# Shaping an antibody interface against a GIY-YIG domain protein

The target is a GIY-YIG domain-containing protein, or possibly a single domain of one. The site bound in the model by our antibody Fv combines largely hydrophobic strands with neighbouring helices and loops near both ends of the chain.

Target sequence: MTDTPPAKPWFVYLVRAESGALYCGISDDPQRRFEQHRSGRGARFFHASPARALVYVEACTDKGAALRREIAIKRLKKAAKEALIGALDGPSLD

Starting Fv: VH: QITLKESGPTLVKPTQTLTLTCTFSGFEKPDKYLPNSWIRQPPGKALEWLASIGIFGNTANNPSLKSRLTVTKDTSKNQVVLTMTNMDPVDTATYYCARNTWSGPGKPVIDIWGQGTLVTVSS VL: DIQMTQSPSSLSTSVGDRVTITCRASQDISNYLAWYQQKPGKAPKLLIYAADKLQSGVASRFSGSGSGTDFTFTISSLQPEDVATYFCQQYYSYPYTFGQGTKLEIK

The predicted pose of the binder on its target:
């Protein structure tokens, strides 16, 4: 069976705001999107608290997968989001 | 596609510090967003994960090696560097660098390996 | 640490035979299990991830199943190029750990 041509990859990402809050979004180029957030050309979320750092990026197979993953991450409590960031590849049990 | 190659000394004396460099070639845009890992395999034995490093420099180290490991990443040079202190003959192994990819929520899997480099620790 | 126990440690069988290798985790790892093929003198190659997902570019005769603690890797019809050592690996939690390997040979 031959492989299907790869879909354009999309990413779920987290940006830490100056307030310490975490913003979750999706993009096909998270670094460029983060720069838009930092410059004020991005999400309204950052108008009250400027974007400080891109702190998490996760590759997804396509935009639909990224959207579903974004919804799941947004439902996490902040401690769980922090665990996602603090562990390189997910939460460490040790 | 991306390829990874380990470089560094092949012979190290006991107590010396090992420094290995992993260099990427065939790099594509998504690769800059993926973590890397170091793994070793002593001759005839099982693979042992050493450490992983994310795009922002966050690391996870195998606790069995305590503070002997340091991993750094220089995305401008397409390199990941492993430093391992106080080498001992039991550390003789083939050392691999690798790329992780995401295969589920927040749990990346190792999907591409370098060719490996044998490091012998001997007087 | 999560211990990964593979069986058998070696297997000799004929071209065309069905090959089954098992891997048991010392605790529940959900489906965070990968299978690798390593040919002599070569680096491992990822075959299966998430217990049952075939990696892109990998032949369809390879498959995986299981969840929790018990996992199975299958080659539906052994080919000469499948001579290798096969490893399972959990990526549920650090430290990531590997099974000891199963050496597969052809009679």
């Amino acid at each position: 069976m031959t492989d299907t041509p790869p879909a354009k990859p999309w990413f779920v990402y987290l940006v830490r705001a100056e307030s310490g809050a975490l913003y979750c979004g999706i993009s096909d180029d998270p670094q460029r999107r983060f720069e838009q957030h930092r410059s004020g050309r991005g999400a309204r979320f950052f108008h009250a608290s400027p974007a400080r750092a891109l702190v998490y990026v996760e590759a997804c197979t396509d935009k639909g997968a990224a959207l579903r993953r974004e919804i799941a991450i947004k439902r996490l409590k902040k401690a769980a989001k922090e665990a996602l960031i603090g562990a390189l590849d997910g939460p460490s049990l040790d | 596609q991306i390829t990874l190659k380990e470089s560094g000394p092949t012979l190290v004396k006991p107590t010396q510090t090992l420094t290995l460099t992993c260099t990427f070639s065939g790099f594509e845009k998504p690769d800059k967003y993926l973590p890397n890992s170091w793994i070793r395999q002593p001759p005839g034995k099982a693979l042992e994960w050493l450490a992983s490093i994310g795009i922002f420099g966050n690391t996870a180290n195998n606790p069995s090696l305590k503070s002997r490991l340091t991993v750094t990443k220089d995305t401008s040079k397409n390199q990941v560097v492993l430093t391992m202190t106080n080498m001992d003959p039991v550390d003789t192994a083939t050392y691999y660098c690798a790329r992780n990819t995401w295969s589920g929520p927040g749990k990346p899997v190792i999907d591409i390996w370098g060719q490996g480099t044998l490091v012998t620790v001997s007087s | 640490d999560i211990q990964m126990t593979q069986s058998p440690s070696s297997l000799s069988t004929s071209v065309g035979d069905r090959v089954t290798i098992t891997c048991r985790a010392s605790q529940d790892i959900s489906n965070y299990l990968a299978w690798y093929q390593q040919k002599p003198g070569k680096a491992p190659k990822l075959l299966i991830y998430a217990a049952d997902k075939l990696q892109s570019g990998v032949a369809s005769r390879f498959s995986g199943s299981g969840s929790g603690t018990d996992f199975t890797f299958t080659i539906s019809s052994l080919q000469p190029e499948d001579v290798a050592t096969y490893f399972c690996q959990q990526y549920y939690s650090y430290p990531y750990t590997f099974g000891q390997g199963t050496k597969l040979e052809i009679k």

Residues are numbered sequentially along each chain, not by an antibody scheme, and "heavy" and "light" always denote the binder. Every structure, gain, loss and tie described here is a computed estimate, not a measurement.

At the start, CDR-H1 meets target Pro9, Phe11 and Asp29 to Gln31. CDR-H2 lies along the target strand from Leu54 to Val57, while CDR-H3 reaches target Glu58, Ala59, Arg69 and Asp89. Each mutant is built on the best design so far and compared with it.

## CDR-H3 and the surroundings of target Leu88

We begin with heavy K107F, which replaces a CDR-H3 lysine that only grazes target Asp89. From what the model says, the swap likely diminishes binding, so it is dropped. The mutant has no reliable pose, but a positive charge plausibly suits this acidic neighbour better than a phenyl ring does.

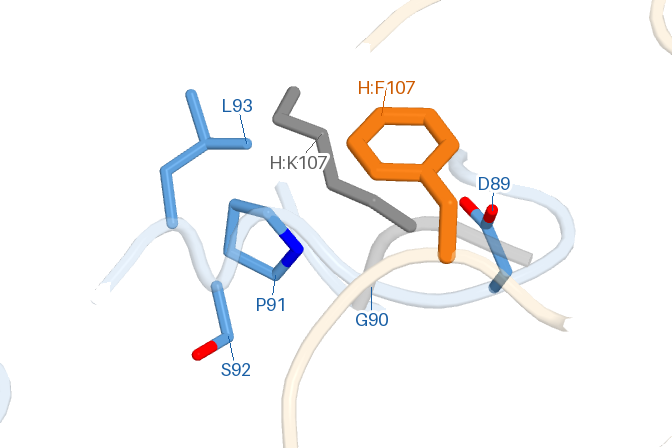
Heavy K107F beside target Asp89 to Leu93, with the old side chain in gray, the new one in orange and target residues in blue. The close-ups each come from a single predicted structure, whose polar contacts are dashed; only those that persist from model to model count as bonds in the text.

Next comes heavy I53W + light P95H. Heavy Ile53 in CDR-H2 brushes target Leu88, and light Pro95 in CDR-L3 has no lasting contact. This variant is thought to leave the Fv less able to bind the target, and neither swap is kept. Its placement is uncertain, and the two effects cannot be separated.

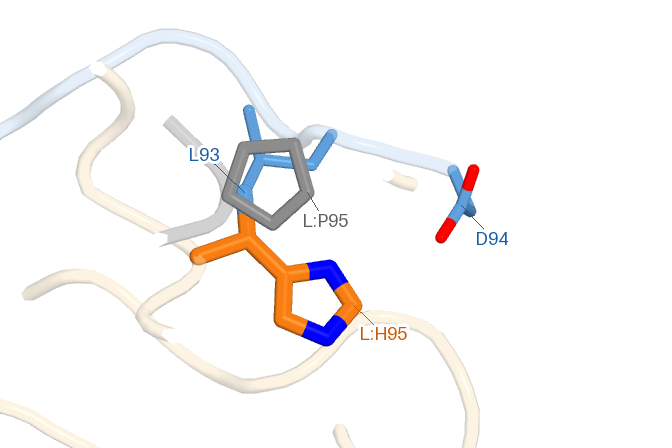
Light P95H with target Leu93 and Asp94.

Heavy L34W + N58W puts tryptophans into CDR-H1 and CDR-H2, where the old residues just reach target Ala59 and Leu88, respectively. Under these swaps, predicted binding is worse, and both are discarded. No dependable pose emerges; one or both rings may be too large for the available space.

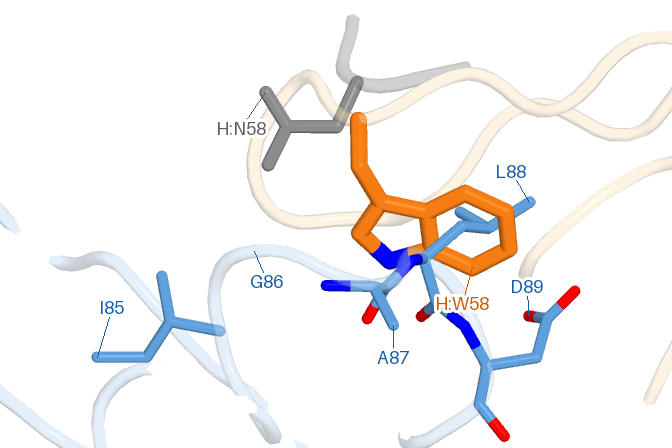
Heavy N58W, laid onto the earlier design's pose, near target Ile85 to Asp89.

Heavy P105Y changes a CDR-H3 proline that rests against Arg69 in a target helix. The model suggests that this weakens binding, so proline stays. With no trustworthy structure for the mutant, we can only suppose that proline's restricted backbone helps shape the loop.

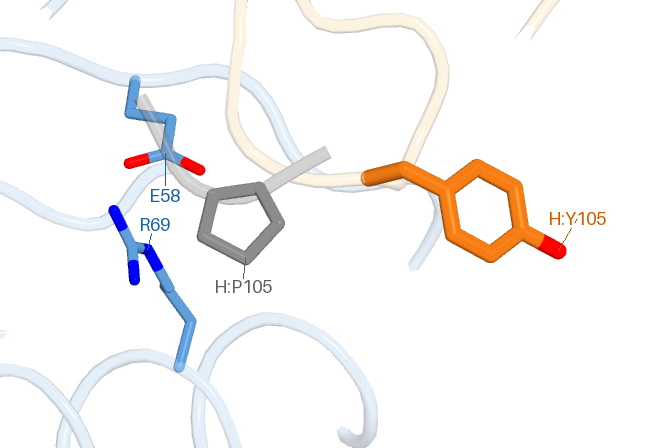
Heavy P105Y, overlaid on the earlier design's pose, with target Glu58 and Arg69.

## The target's N-terminal patch and the strand from Leu54 to Cys60

In CDR-H1, heavy P30W replaces a proline that sits against target Pro9. The variant is expected to bind the target better and becomes the best design so far. Heavy Trp30 keeps that contact and also reaches target Phe11, probably because a broad aromatic face can cover more of this nonpolar patch.

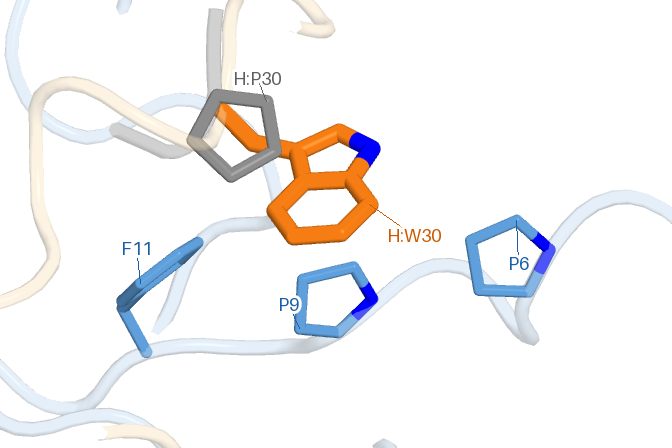
Heavy P30W with target Pro6, Pro9 and Phe11.

Heavy F56W enlarges the CDR-H2 ring lying across target Leu54, Val55, Tyr56 and Val57. With this swap, computed binding is far worse, and the mutant is set aside. The model cannot place it with confidence. A reasonable inference is that the double ring does not fit against the strand.

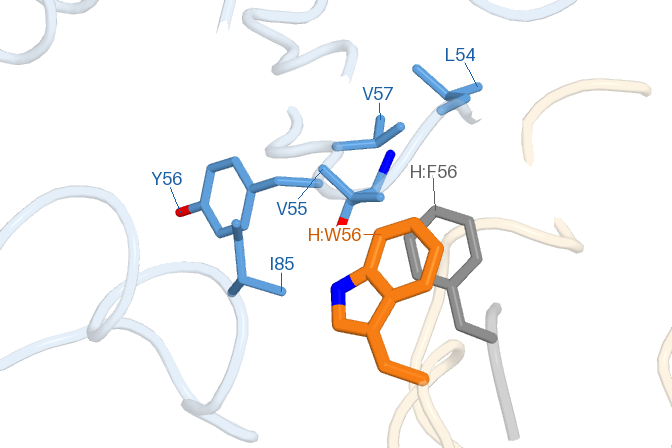
Heavy F56W with target Leu54 to Val57 and Ile85.

Heavy F56L + W102P changes that same phenylalanine along with a CDR-H3 tryptophan, which at this stage contacts target Ala59, Cys60 and Thr61. According to the model, the pair likely enhances binding greatly, and both swaps are carried forward.

Each smaller residue touches the same target residues as its predecessor. Elsewhere, heavy Lys32 gains a hydrogen bond to target Gln31, and heavy Ile55 settles against target Val57. Heavy Asn58 loses its hydrogen bond to the backbone of target Gly86, and heavy Pro108 eases away from target Asp89. Compact side chains may let the loops seat better, though neither swap can be credited alone.

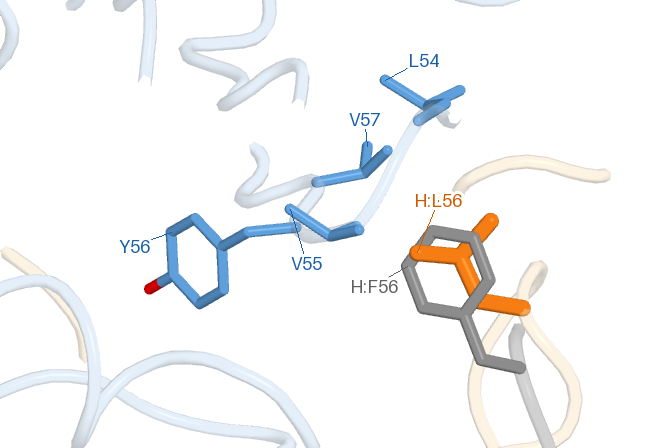
Heavy F56L alongside target Leu54, Val55, Tyr56 and Val57.

## The target's C-terminal loop and the area around Ala59

Heavy G54N adds a side chain to CDR-H2 where glycine makes only glancing contact with target Leu88. This variant is thought to leave the Fv about as able to bind as before, so glycine remains.

Heavy Asn54 lies against target Leu88 and hydrogen-bonds to its backbone, and other contacts form with target Ala87 and Asp89. However, hydrogen bonds from heavy Asn58 and Gly106 to the target backbone at Ala87 and Gly90 disappear. The gains and losses may simply cancel.

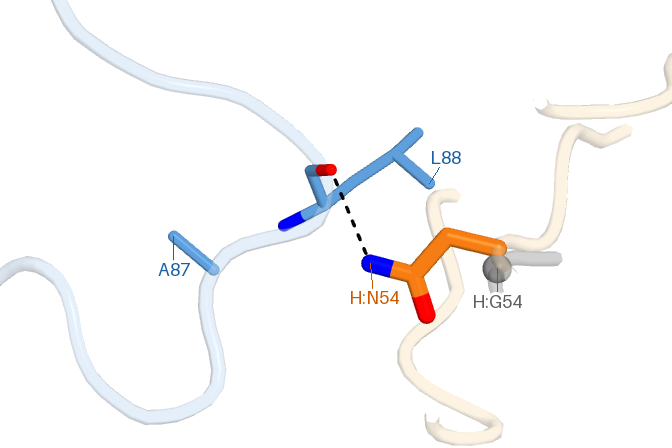
Heavy G54N with target Ala87 and Leu88.

In heavy K29W + N58V, the outgoing CDR-H1 lysine now only skims target Asp29. The CDR-H2 asparagine touches target Gly86 and hydrogen-bonds to the backbone of target Ala87. Under this pair, modelled binding is worse, and neither swap is retained.

Heavy Trp29 meets target Lys8 and Asp29, while heavy Val58 covers target Gly86 to Leu88 with a side chain that cannot hydrogen-bond. Heavy Trp30 and Leu34 both lose target Phe11, and heavy Gly106 loses its backbone hydrogen bond to target Glu58. The new packing seems not to repay these losses.

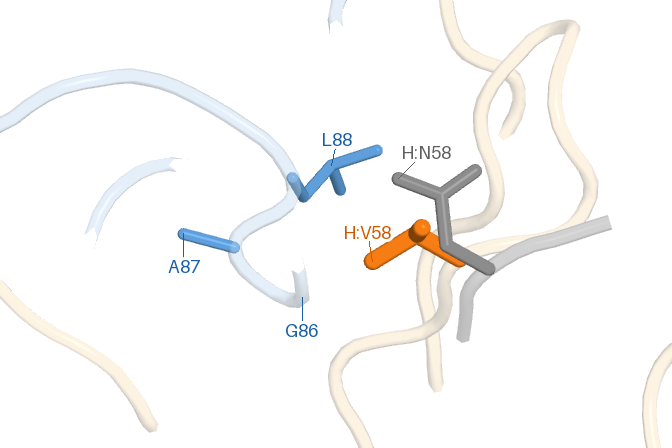
Heavy N58V with target Gly86, Ala87 and Leu88.

Heavy P102Y alters the CDR-H3 proline nestled against target Ala59, Cys60 and Thr61. The prediction is a sharp fall in binding, so proline is kept. Tyrosine touches target Glu58 and Ala59 but gives up Cys60 and Thr61. Since the earlier gain also involved removing tryptophan here, this spot appears to prefer a small, rigid residue.

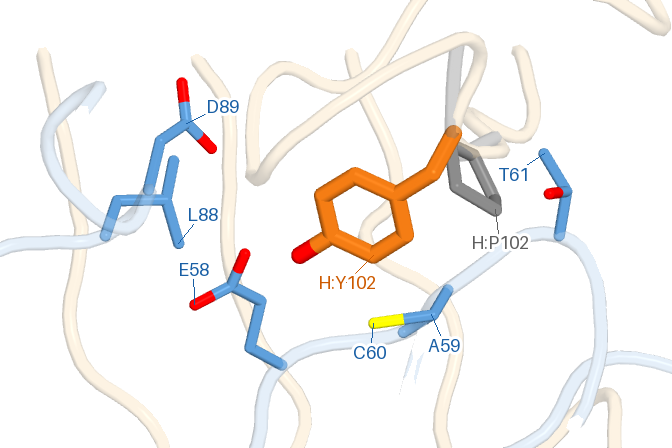
Heavy P102Y with target Glu58 to Thr61, Leu88 and Asp89.

Further along CDR-H3, heavy P108Y replaces a proline in faint contact with target Leu88 and Asp89. The mutant is predicted to be better able to bind and takes over as the best design so far.

Heavy Tyr108 leans on target Ala59 and hydrogen-bonds to its backbone. Tyrosine's reach and polar tip probably make this possible. The benefit apparently outweighs losing the packing of heavy Leu34 with target Phe11, the hydrogen bond of heavy Gly106 with target Gly90, and the salt bridge of heavy Lys107 with target Asp89.

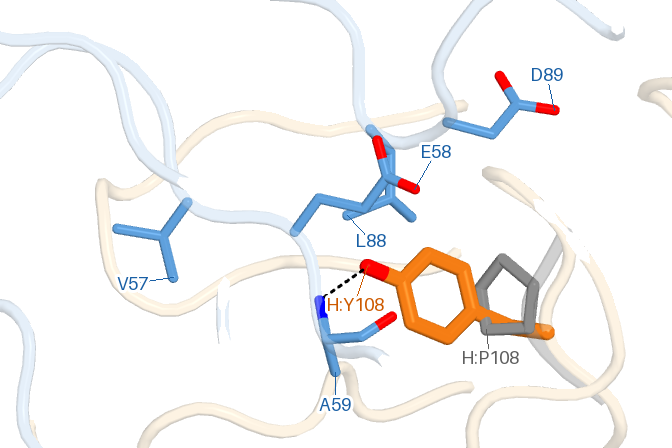
Heavy P108Y with target Val57 to Ala59, Leu88 and Asp89.

## CDR-L1 and the heavy-chain loops

Light S30I changes a CDR-L1 serine that has no consistent partner on the target. Under this swap, predicted binding is essentially unaffected, and serine stays. Isoleucine finds no steady partner either, so its hydrophobic surface presumably has nothing to bury against.

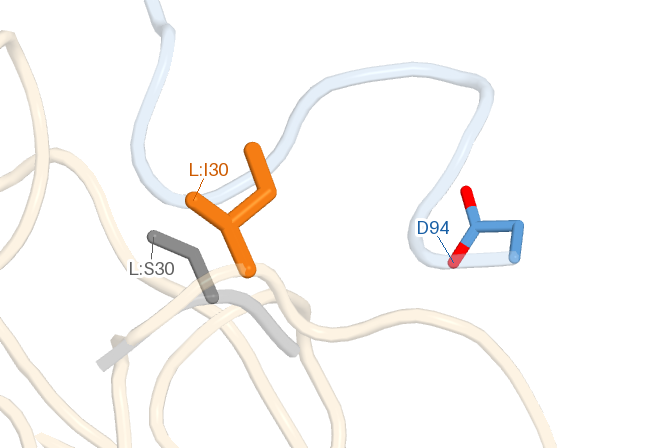
Light S30I with target Asp94.

Back in CDR-H2, heavy L56Y replaces the leucine spanning target Leu54 to Val57. From what the model says, it likely diminishes binding by a wide margin, so leucine is retained.

Tyrosine touches the same stretch, and heavy Tyr33 picks up target Val57. But heavy Lys32 loses its hydrogen bond to target Gln31, heavy Ile55 leaves target Val57, and heavy Asn58 leaves target Gly86. Together with the phenylalanine and tryptophan results, this suggests that bulk here keeps neighbouring residues from seating well.

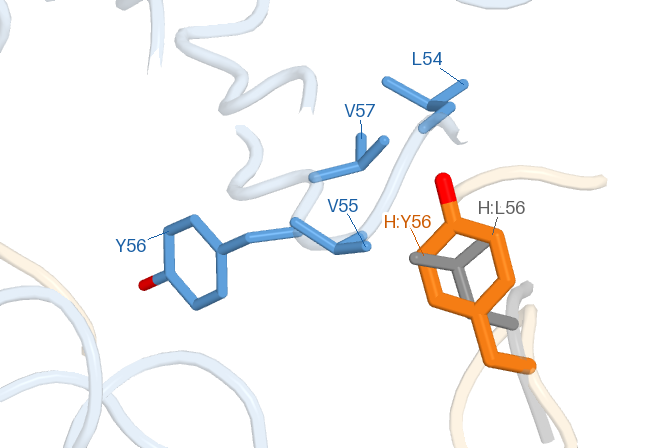
Heavy L56Y alongside target Leu54 to Val57.

Heavy W30Y exchanges the CDR-H1 ring that now covers target Lys8, Pro9 and Phe11. The variant is thought to bind about as well, and tryptophan remains. Tyrosine covers the same residues, which implies that either aromatic face can serve this patch.

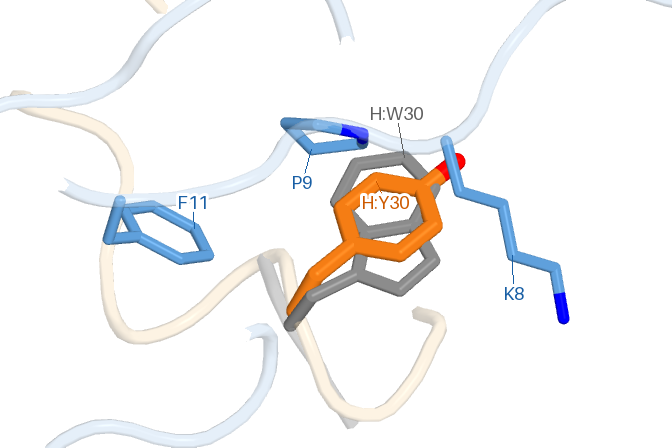
Heavy W30Y with target Lys8, Pro9 and Phe11.

Heavy I53V shortens the CDR-H2 isoleucine at the fringe of target Leu88. With valine, computed binding is about the same, so the swap is not adopted. The contact stays marginal, and the missing carbon probably contributes little to the interface.

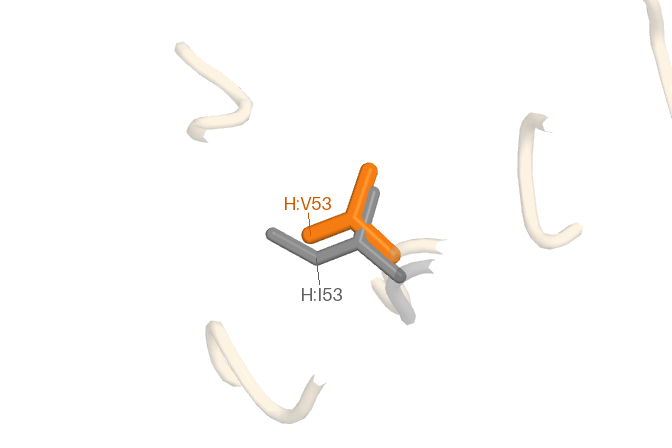
Heavy I53V, with no target residue near enough to be drawn.

Heavy G106D places an acid in CDR-H3, where the glycine backbone hydrogen-bonds to target Glu58. The model indicates that this likely has little effect on binding, and glycine is kept. The hydrogen bond survives, but the new charge sits close to the similarly negative target Glu58, the pose shifts, and heavy Asn58 loses target Gly86. These contacts do not explain why the swap is tolerated.

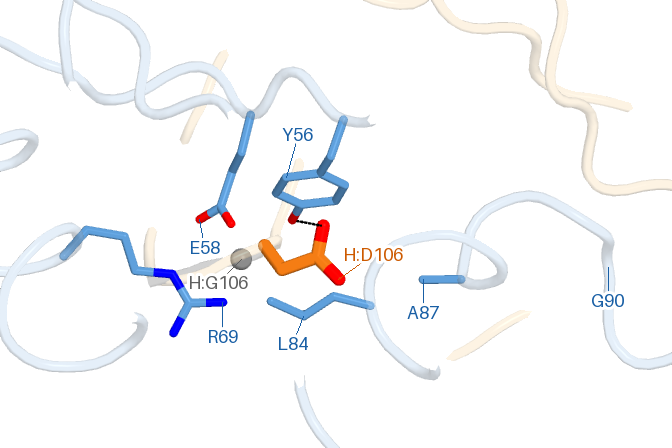
Heavy G106D with target Tyr56, Glu58, Arg69, Leu84, Ala87 and Gly90.

## The interface as a whole

The best design overall carries heavy P30W + F56L + W102P + P108Y, with the light chain unchanged. It is predicted to bind far better than the starting Fv, and its interface is modelled with confidence.

Final Fv: VH: QITLKESGPTLVKPTQTLTLTCTFSGFEKWDKYLPNSWIRQPPGKALEWLASIGILGNTANNPSLKSRLTVTKDTSKNQVVLTMTNMDPVDTATYYCARNTPSGPGKYVIDIWGQGTLVTVSS VL: DIQMTQSPSSLSTSVGDRVTITCRASQDISNYLAWYQQKPGKAPKLLIYAADKLQSGVASRFSGSGSGTDFTFTISSLQPEDVATYFCQQYYSYPYTFGQGTKLEIK

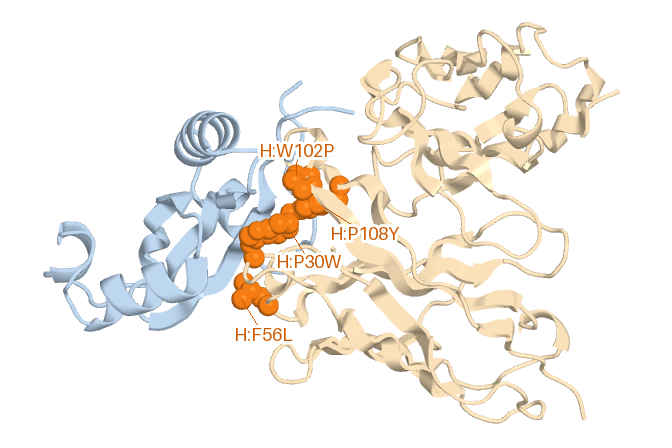
The final complex, with the target in pale blue, the binder in pale orange and side chains that differ from the start as orange spheres.

The predictions favor compact, nonpolar residues at two points along the target strand: heavy Leu56 against target Leu54 to Val57, and heavy Pro102 against target Ala59 to Thr61. They favor aromatic rings at two others: tryptophan or tyrosine at heavy 30 to cover target Lys8, Pro9 and Phe11, and tyrosine at heavy 108 to reach the backbone of target Ala59.

Around these positions, heavy Lys32 and Tyr33 supply hydrogen bonds in the region of target Asp29 and Gln31, heavy Pro105 meets target Arg69, and the backbone of heavy Gly106 bonds to target Glu58. Heavy Pro35, Ile55 and Asn58 add packing, while light Tyr32 and Tyr94 engage the target's C-terminal loop. Most of these supporting residues are not varied individually, so their importance is less certain.

Above all, the predictions argue against tryptophan or tyrosine at heavy 56 and tyrosine at heavy 102. They also disfavor tyrosine at heavy 105, phenylalanine at heavy 107, and the paired swaps that put tryptophan at marginal contacts. On this target, added bulk appears to help only where it reaches new surface without costing too much in the surrounding contacts.